# Nanobody variants against T/G mismatch-specific endonuclease

The target is a bacterial T/G mismatch-specific endonuclease.

Target sequence: MKDKRSYNMSRIRGEDTRPEMWLRKRIHALGFRYRLHDKRLPGKPDLVFPKYRAVIFVNGCFWHMHHCRFFQFPASSSTKGRGPQWWREKLIGNRQRDLENIEKCRELRWRVLVLWECALKGTEKLPEPQVLQQITQWLESGCHYLEIPAPDAIGPRCSTN

Starting nanobody, numbered sequentially along the chain: QVQLVETGGGLVQPGGSLRLSCTASGFTSKYDIMNWVRQAPGKGLEWLSGIDLFIDNTYYADSVKGRFTISRDNAKNTLYLQMNSLQPDDTAVYFCAKTPLGIIRFLKEREEYTYWGQGTQVTVSS

Structure prediction before any mutation:
């Protein structure tokens, strides 16, 4: 659910504060219908597309331990009083829950896409039209699982071709 | 508990090919990441490739992309590294190693991996 006032306020801020907001605006502009954070689904996916039986998780690379340049375990004590072991346990727990939630969604016959923050930010970001094209093509495909950016080779469960 | 055994190392001429195998025994989580890592004489650890056991996505270091291929055979509980176009700079001890969830690359310390094999020597020389 969104209205013009909410959309306009996001534009007035003039900032791309989160990859989730980036995706919501562009997918809505392309005419796709979606629900946000449906609590009835495992992991409360950021976007839910009932027409396509599809969900999208928009993940920060640090918090979700992505295999990219943005992730490293904190090596030293934080000024917040949390040590490396606390961070290791926290991040590993987050990743385990992510994988469990993806598995549960797929057991419920939902197709899953993971959009990683590094696709949209930093030195390895992709061109925005390319990201949108990959998402829209995937939504209209029969593929059960996709990550963006793509891994070096996609597993046997799905191919974008 | 988990044991990893590498085989397939040896002496090969420049431009040649070699296939390494890593057989795993004991309990493994379906969420584990399996990796190939090497250490050349006098050098630090270099992560080469990884495979996500949950979805079989694969990843490569830029230095080996296009030349090395990671794969696995679920029936044999075996991980492979096919190495083509080998050069003297590829000379190293090659390790199979397991990391917890989501930690695939950019790891430079042995302690960041939960289980290691003993390694297999690959020597590329005329």
């Amino acid at each position: 659910m969104k209205d013009k006032r909410s959309y306009n306020m996001s534009r007035i801020r003039g900032e791309d504060t989160r990859p989730e907001m980036w995706l919501r605006k562009r997918i809505h502009a392309l005419g796709f219908r979606y629900r946000l954070h449906d609590k009835r689904l495992p992991g409360k996916p950021d976007l839910v597309f009932p027409k396509y039986r599809a969900v999208i998780f928009v993940n920060g690379c640090f918090w979700h331990m992505h295999h990219c340049r943005f992730f490293q375990f904190p090596a030293s004590s934080s000024t917040k009083g949390r040590g490396p072991q606390w961070w290791r346990e926290k991040l590993i727990g987050n990743r385990q829950r992510d994988l469990e939630n993806i598995e549960k969604c797929r057991e419920l016959r939902w197709r899953v896409l993971v959009l990683w923050e590094c696709a949209l930010k930093g030195t390895e970001k992709l061109p925005e039209p390319q990201v949108l094209q990959q998402i829209t093509q995937w939504l209209e495909s029969g593929c059960h699982y996709l990550e963006i950016p793509a891994p070096d080779a996609i597993g046997p469960r799905c191919s974008t071709n | 508990q988990v044991q990893l055994v590498e085989t397939g190392g040896g002496l090969v001429q420049p431009g040649g090919s070699l296939r390494l195998s890593c057989t795993a025994s004991g309990f493994t989580s379906k969420y584990d990441i399996m990796n190939w890592v090497r250490q050349a004489p006098g050098k630090g650890l270099e992560w080469l490739s990884g495979i996500d056991l949950f979805i079989d996505n694969t990843y490569y270091a830029d230095s080996v992309k296009g030349r090395f291929t990671i794969s696995r055979d679920n029936a044999k509980n075996t991980l492979y590294l096919q190495m083509n176009s080998l050069q003297p700079d590829d000379t190293a001890v090659y390790f199979c190693a397991k990391t917890p969830l989501g930690i695939i690359r950019f790891l430079k310390e042995r302690e960041e991996y939960t289980y290691w094999g003993q390694g297999t020597q690959v020597t590329v020389s005329s």

Nothing here is measured: all structures and effects on binding are computed predictions.

## 1. D52->L

Problem: Is D52->L, in the binder's CDR2, a predicted gain, loss, or wash?

Solution: A loss. D52 lies at the edge of contact with target R95, and the leucine variant cannot be placed reliably. An acid probably suits this positive neighbor better than a hydrocarbon does.

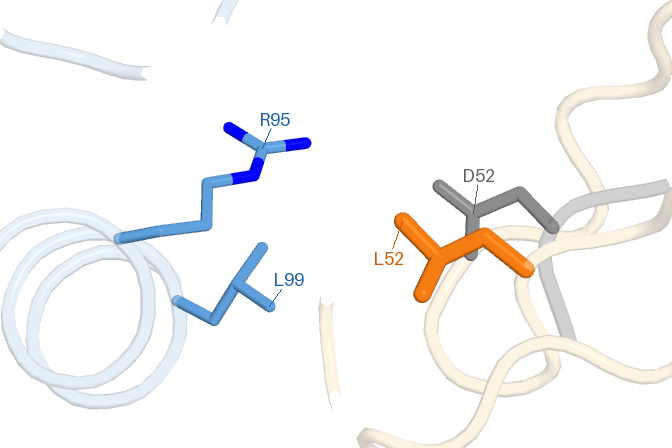
D52->L near target R95 and L99, with the old side chain gray, the new one orange and target residues blue. These views use one predicted model apiece and draw its polar contacts as dashes; the text follows the consensus of the predictions, so the two can differ.

## 2. Y59->V

Problem: Does the CDR2 change Y59->V make a weaker predicted binder?

Solution: Yes, a weaker one. Y59 hydrogen-bonds to target H67 and rests against H67 and P151. With valine the pose is uncertain, plausibly because it lacks the ring's reach.

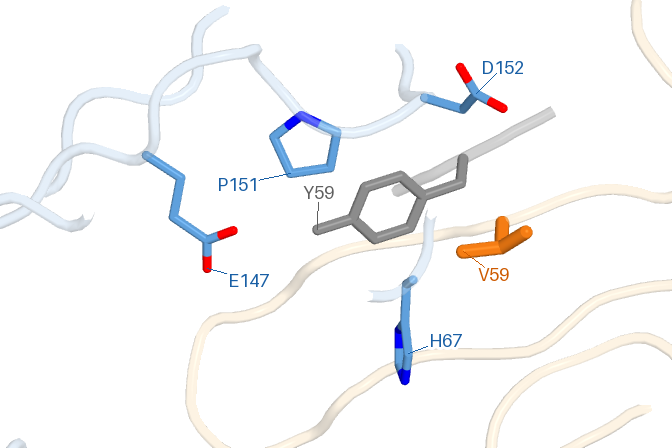
Y59->V near target H67, E147, P151 and D152.

## 3. K30->N/G102->A

Problem: Relative to the parent sequence, the best so far, would K30->N/G102->A be expected to raise or lower binding?

Solution: Lower it, most likely. K30 in CDR1 forms a salt bridge with target E103, while G102 in CDR3 grazes target M65 and H67. The variant has no dependable pose. Lost charge or crowding by the added methyl could be responsible.

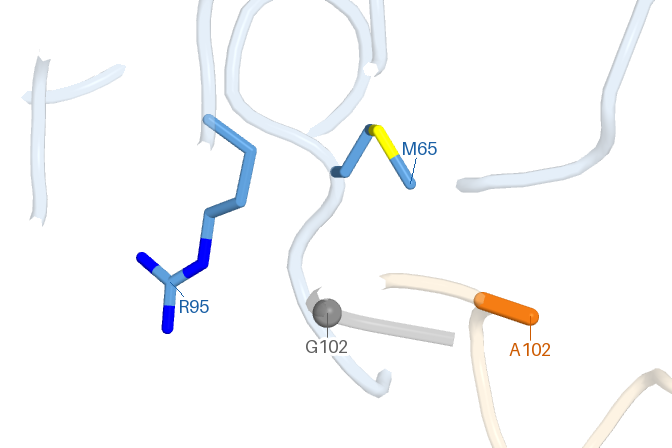
G102->A, overlaid on the parent pose, near target M65 and R95.

## 4. D56->L

Problem: A quick check on D56->L in CDR2: predicted gain, loss, or wash?

Solution: A wash. Aspartate only brushes target G155, and leucine brushes G155 and P156. The position seems too peripheral for the swap to matter, and the parent sequence keeps D56.

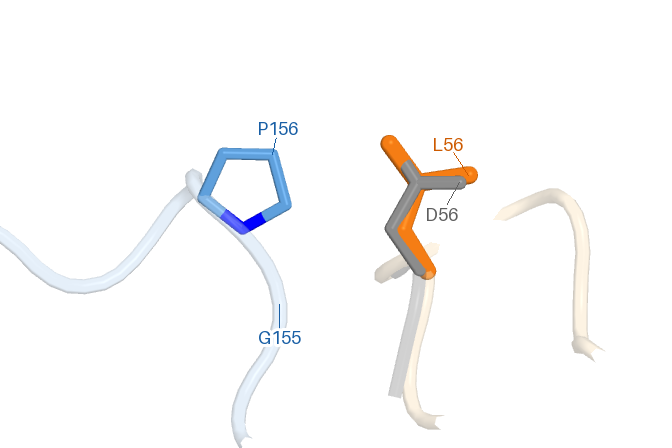
D56->L beside target G155 and P156.

## 5. I103->L

Problem: Might I103->L, in CDR3, weaken predicted binding?

Solution: No, it strengthens it, and L103 joins the parent sequence. Isoleucine lies against target M65 and F73, whereas leucine here only skims target H67. These contacts do not explain the gain.

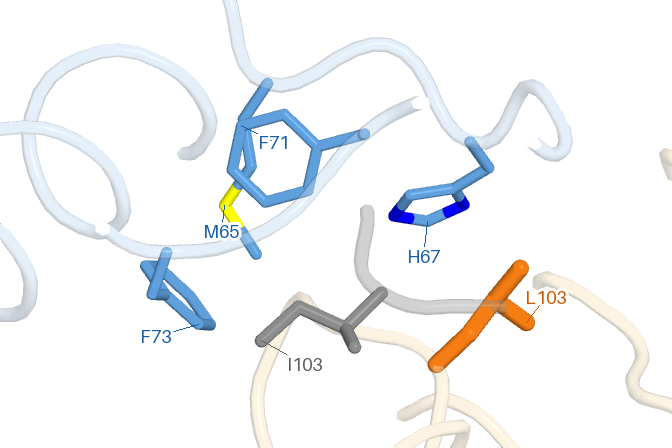
I103->L among target M65, H67, F71 and F73.

## 6. I33->L

Problem: Would I33->L in CDR1 be expected to raise or lower binding?

Solution: Lower it, so I33 stays. Leucine turns a glancing contact with target H67 into real packing, and binder E112 gains a salt bridge with target R88. The added contacts leave the loss unexplained.

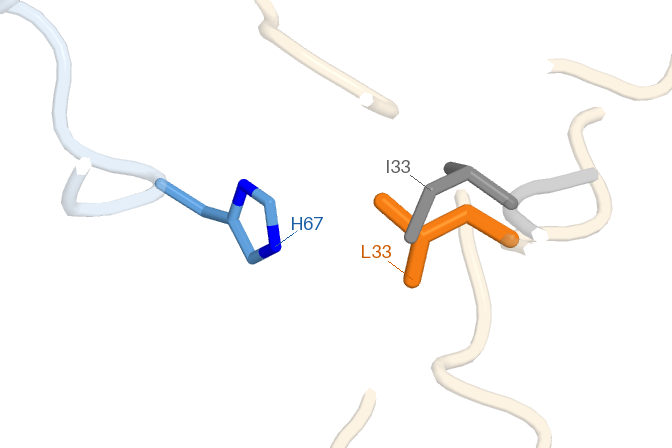
I33->L beside target H67.

## 7. F54->Y/N57->D

Problem: Is the CDR2 pair F54->Y/N57->D a predicted gain, loss, or wash?

Solution: A large loss. F54 sits on the target's helical L99 and E103, while N57 hydrogen-bonds to target E147 and leans on P151. No reliable pose emerges for the variant. Aspartate may repel E147, or the new hydroxyl may be awkward to bury; the effects cannot be separated.

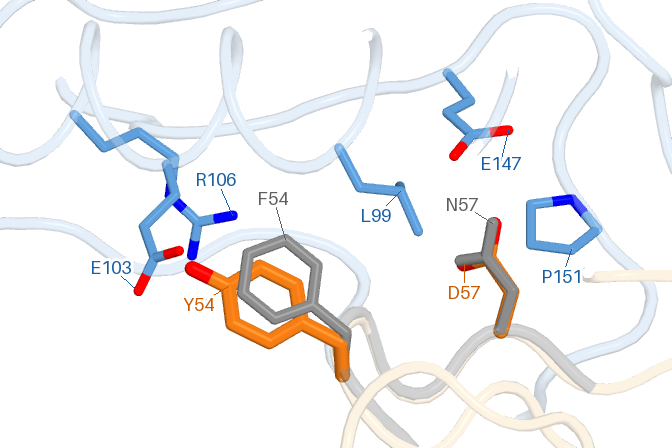
F54->Y/N57->D, overlaid on the parent pose, near target L99, E103, E147 and P151.

## 8. K30->W

Problem: Does K30->W in CDR1 make a weaker predicted binder?

Solution: Yes. The salt bridge to target E103 disappears, and the nanobody docks differently, with tryptophan just reaching target H67. This suggests that the charge pair helps orient the binder.

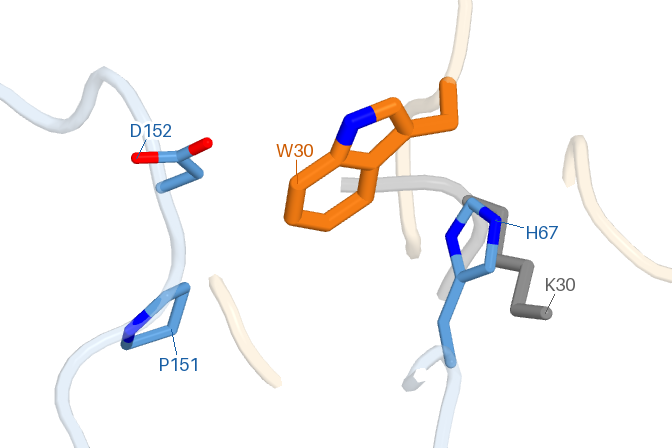
K30->W near target H67, P151 and D152, with the parent overlaid on the new pose.

## 9. Y59->E/R105->S

Problem: Relative to the parent sequence, should Y59->E/R105->S raise or lower predicted binding?

Solution: Lower it sharply. Y59 in CDR2 covers target H67 and P151, and R105 in CDR3 lies against H67 and hydrogen-bonds to its backbone. The variant's placement is uncertain. Shortening both side chains probably strips support from that target loop, though neither change is tested alone.

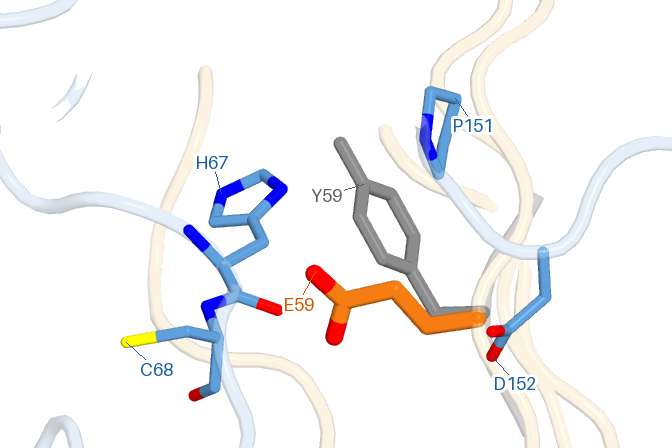
Y59->E, overlaid on the parent pose, near target H67, C68, P151 and D152.

## 10. E111->Q

Problem: A quick check on E111->Q in CDR3: predicted gain, loss, or wash?

Solution: A loss. E111 forms a salt bridge with target R88, while the similarly sized glutamine holds no lasting contact, which points to charge. The pose shifts, and binder Y60 leaves target D152. New contacts from binder K30, F54 and R105 to target E103, I102 and D152, respectively, apparently fail to compensate.

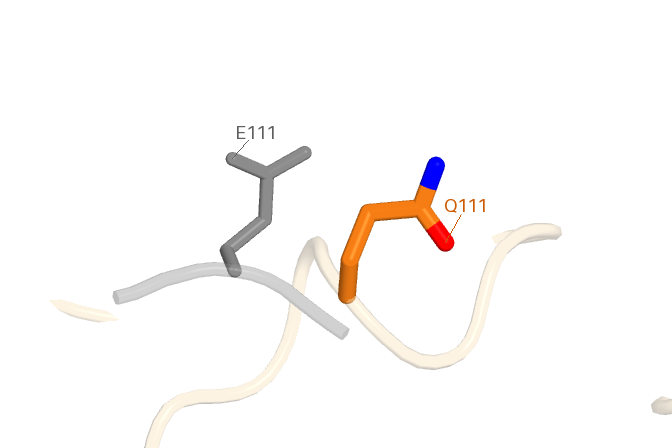
E111->Q, with the parent overlaid on the new pose and no target residue near enough to draw.

## 11. R105->I

Problem: Might the CDR3 change R105->I weaken predicted binding?

Solution: Yes, it does. Isoleucine packs against target H67 and C68, and binder F54 reaches target I102, but arginine's hydrogen bond to the H67 backbone is gone. That polar link may be worth more than the extra packing.

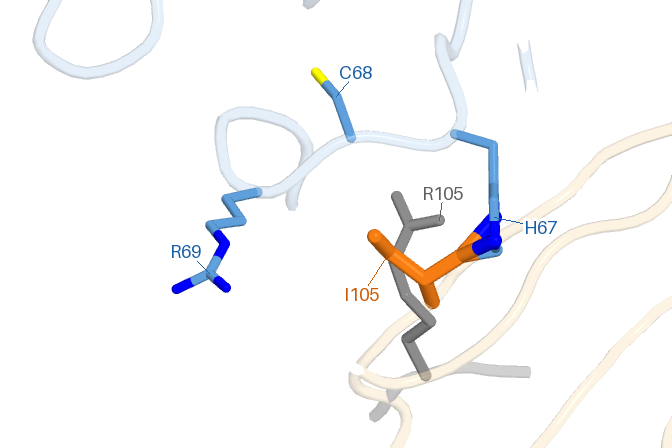
R105->I near target H67, C68 and R69, with the parent overlaid on the new pose.

## 12. E111->Y

Problem: Would E111->Y in CDR3 be expected to raise or lower binding?

Solution: Lower it, by a wide margin. Tyrosine cannot keep the salt bridge with target R88, and no convincing pose is found. Glutamine costs less, so bulk may compound the loss of charge.

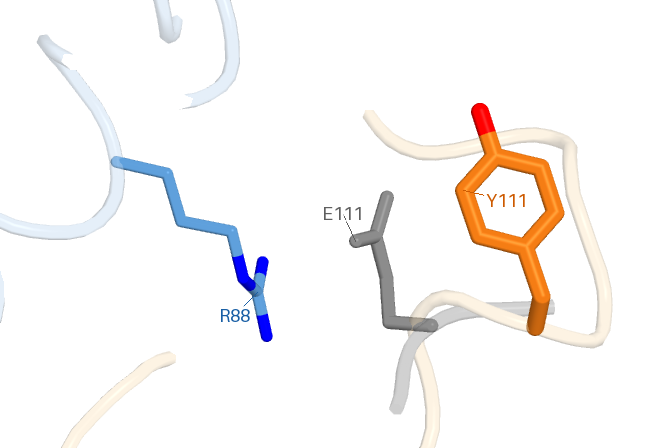
E111->Y beside target R88.

## 13. I33->M

Problem: Is I33->M in CDR1 a predicted gain, loss, or wash?

Solution: A wash, so I33 remains. Methionine settles against target H67, which isoleucine hardly reaches, but the binder's framework Y60 loses its packing and backbone hydrogen bond with target D152. The effects may cancel.

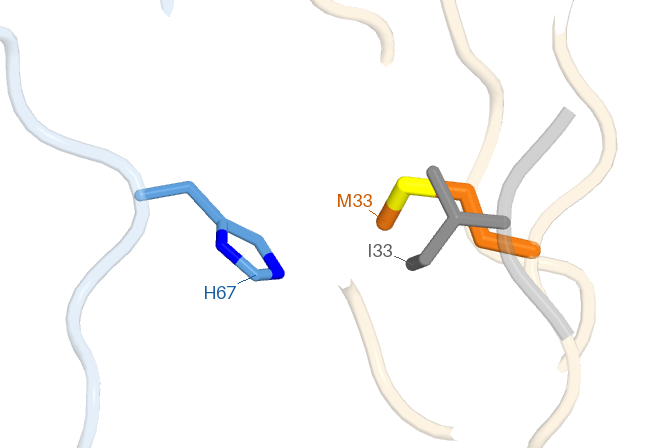
I33->M beside target H67.

## 14. F54->N/I55->H

Problem: Does F54->N/I55->H, in CDR2, make a weaker predicted binder?

Solution: Yes, a far weaker one. F54 rests on target L99 and E103, and I55 on target Y145; the variant cannot be docked with confidence. Polar side chains probably suit this largely hydrophobic patch poorly, although each change's share is unknown.

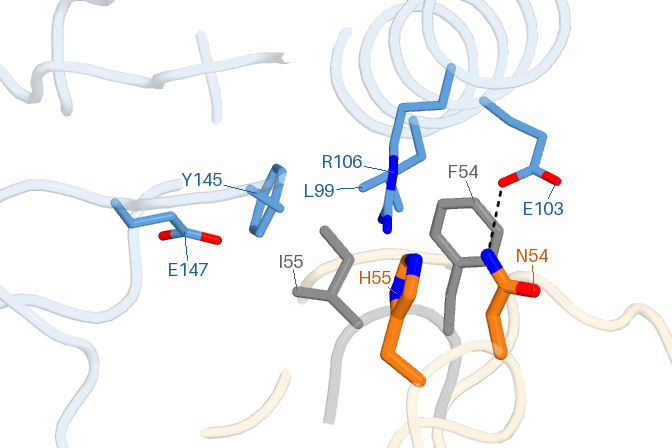
F54->N/I55->H near target L99, E103, R106, Y145 and E147.

## 15. I55->L

Problem: Relative to the parent sequence, would I55->L in CDR2 raise or lower predicted binding?

Solution: Raise it greatly, and L55 is carried forward. Isoleucine packs only against target Y145, on a strand, while leucine also meets L99, on a helix. Binder F54 adds target I102. Branching farther from the backbone seems to fill the space between helix and strand better.

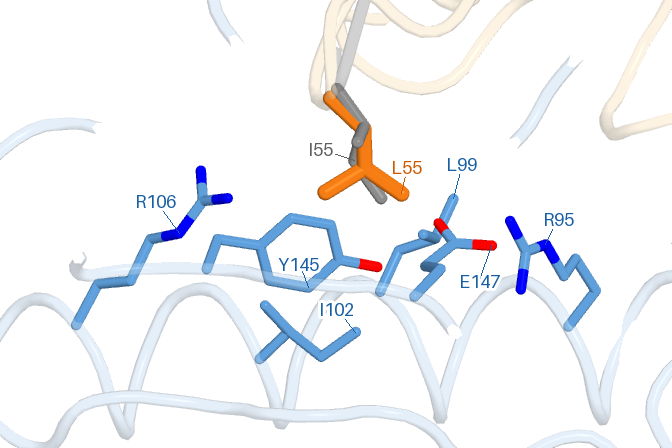
I55->L among target L99, I102 and Y145.

## 16. L55->M

Problem: A quick check on L55->M in CDR2: predicted gain, loss, or wash?

Solution: A large loss. Methionine keeps target Y145 but gives up L99. Binder F54 loses target I102, and binder T58 and Y60 lose their backbone hydrogen bonds to target D152. Shape appears to matter here beyond hydrophobicity.

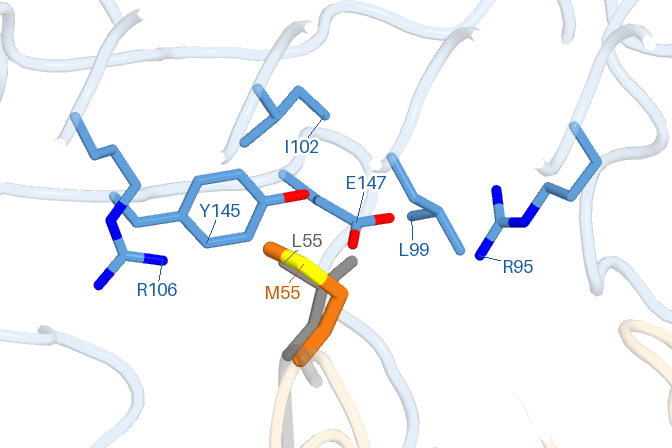
L55->M among target L99, I102 and Y145.

## 17. D52->E/L101->P

Problem: Might D52->E/L101->P weaken predicted binding?

Solution: No, it strengthens it, and both changes are kept. In CDR2, E52 preserves the salt bridge that D52 now makes with target R95. In CDR3, P101 retains leucine's packing on target R95 and Q96 but not I92, which binder P100 takes up. Binder Y31 also gains target Q96. A longer acid or a stiffer loop could help, but neither can be credited alone.

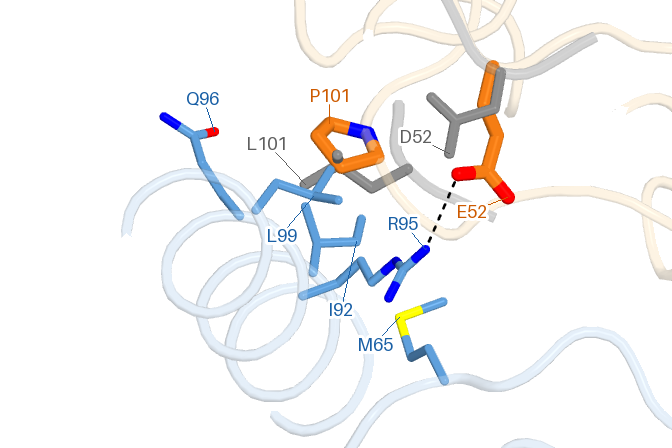
D52->E/L101->P near target I92, R95 and Q96.

## The best design and what the target favors

The best design carries D52->E/I55->L/L101->P/I103->L and is predicted to bind far better than the start.

Final sequence: QVQLVETGGGLVQPGGSLRLSCTASGFTSKYDIMNWVRQAPGKGLEWLSGIELFLDNTYYADSVKGRFTISRDNAKNTLYLQMNSLQPDDTAVYFCAKTPPGLIRFLKEREEYTYWGQGTQVTVSS

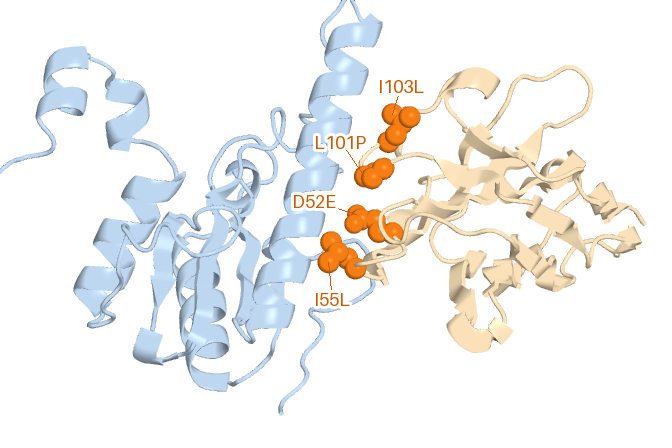
The final complex, with the target pale blue, the binder pale orange and side chains that differ from the start as orange spheres.

The predictions favor a closely fitted hydrophobic pair, binder F54 and L55, on the target patch around L99, I102 and Y145. Binder Y31, P100 and P101 line the target helix from I92 to E103, and aromatic Y59 spans target H67 and P151. Leucine is preferred to isoleucine at binder position 103.

Around this packing they favor complementary polar groups: binder K30 for target E103, an acid at 52 for target R95, N57 for target E147, and K65 and the Y60 backbone for target D152. Target R88 pairs with a CDR3 glutamate, E111 in earlier poses and E112 in the final one.

They disfavor neutralizing binder positions 30, 52 or 111, putting valine at 59, leucine at 33, isoleucine at 105 or methionine at 55, and making 54 and 55 polar together. Extra packing on target H67 from position 33 brings no predicted benefit.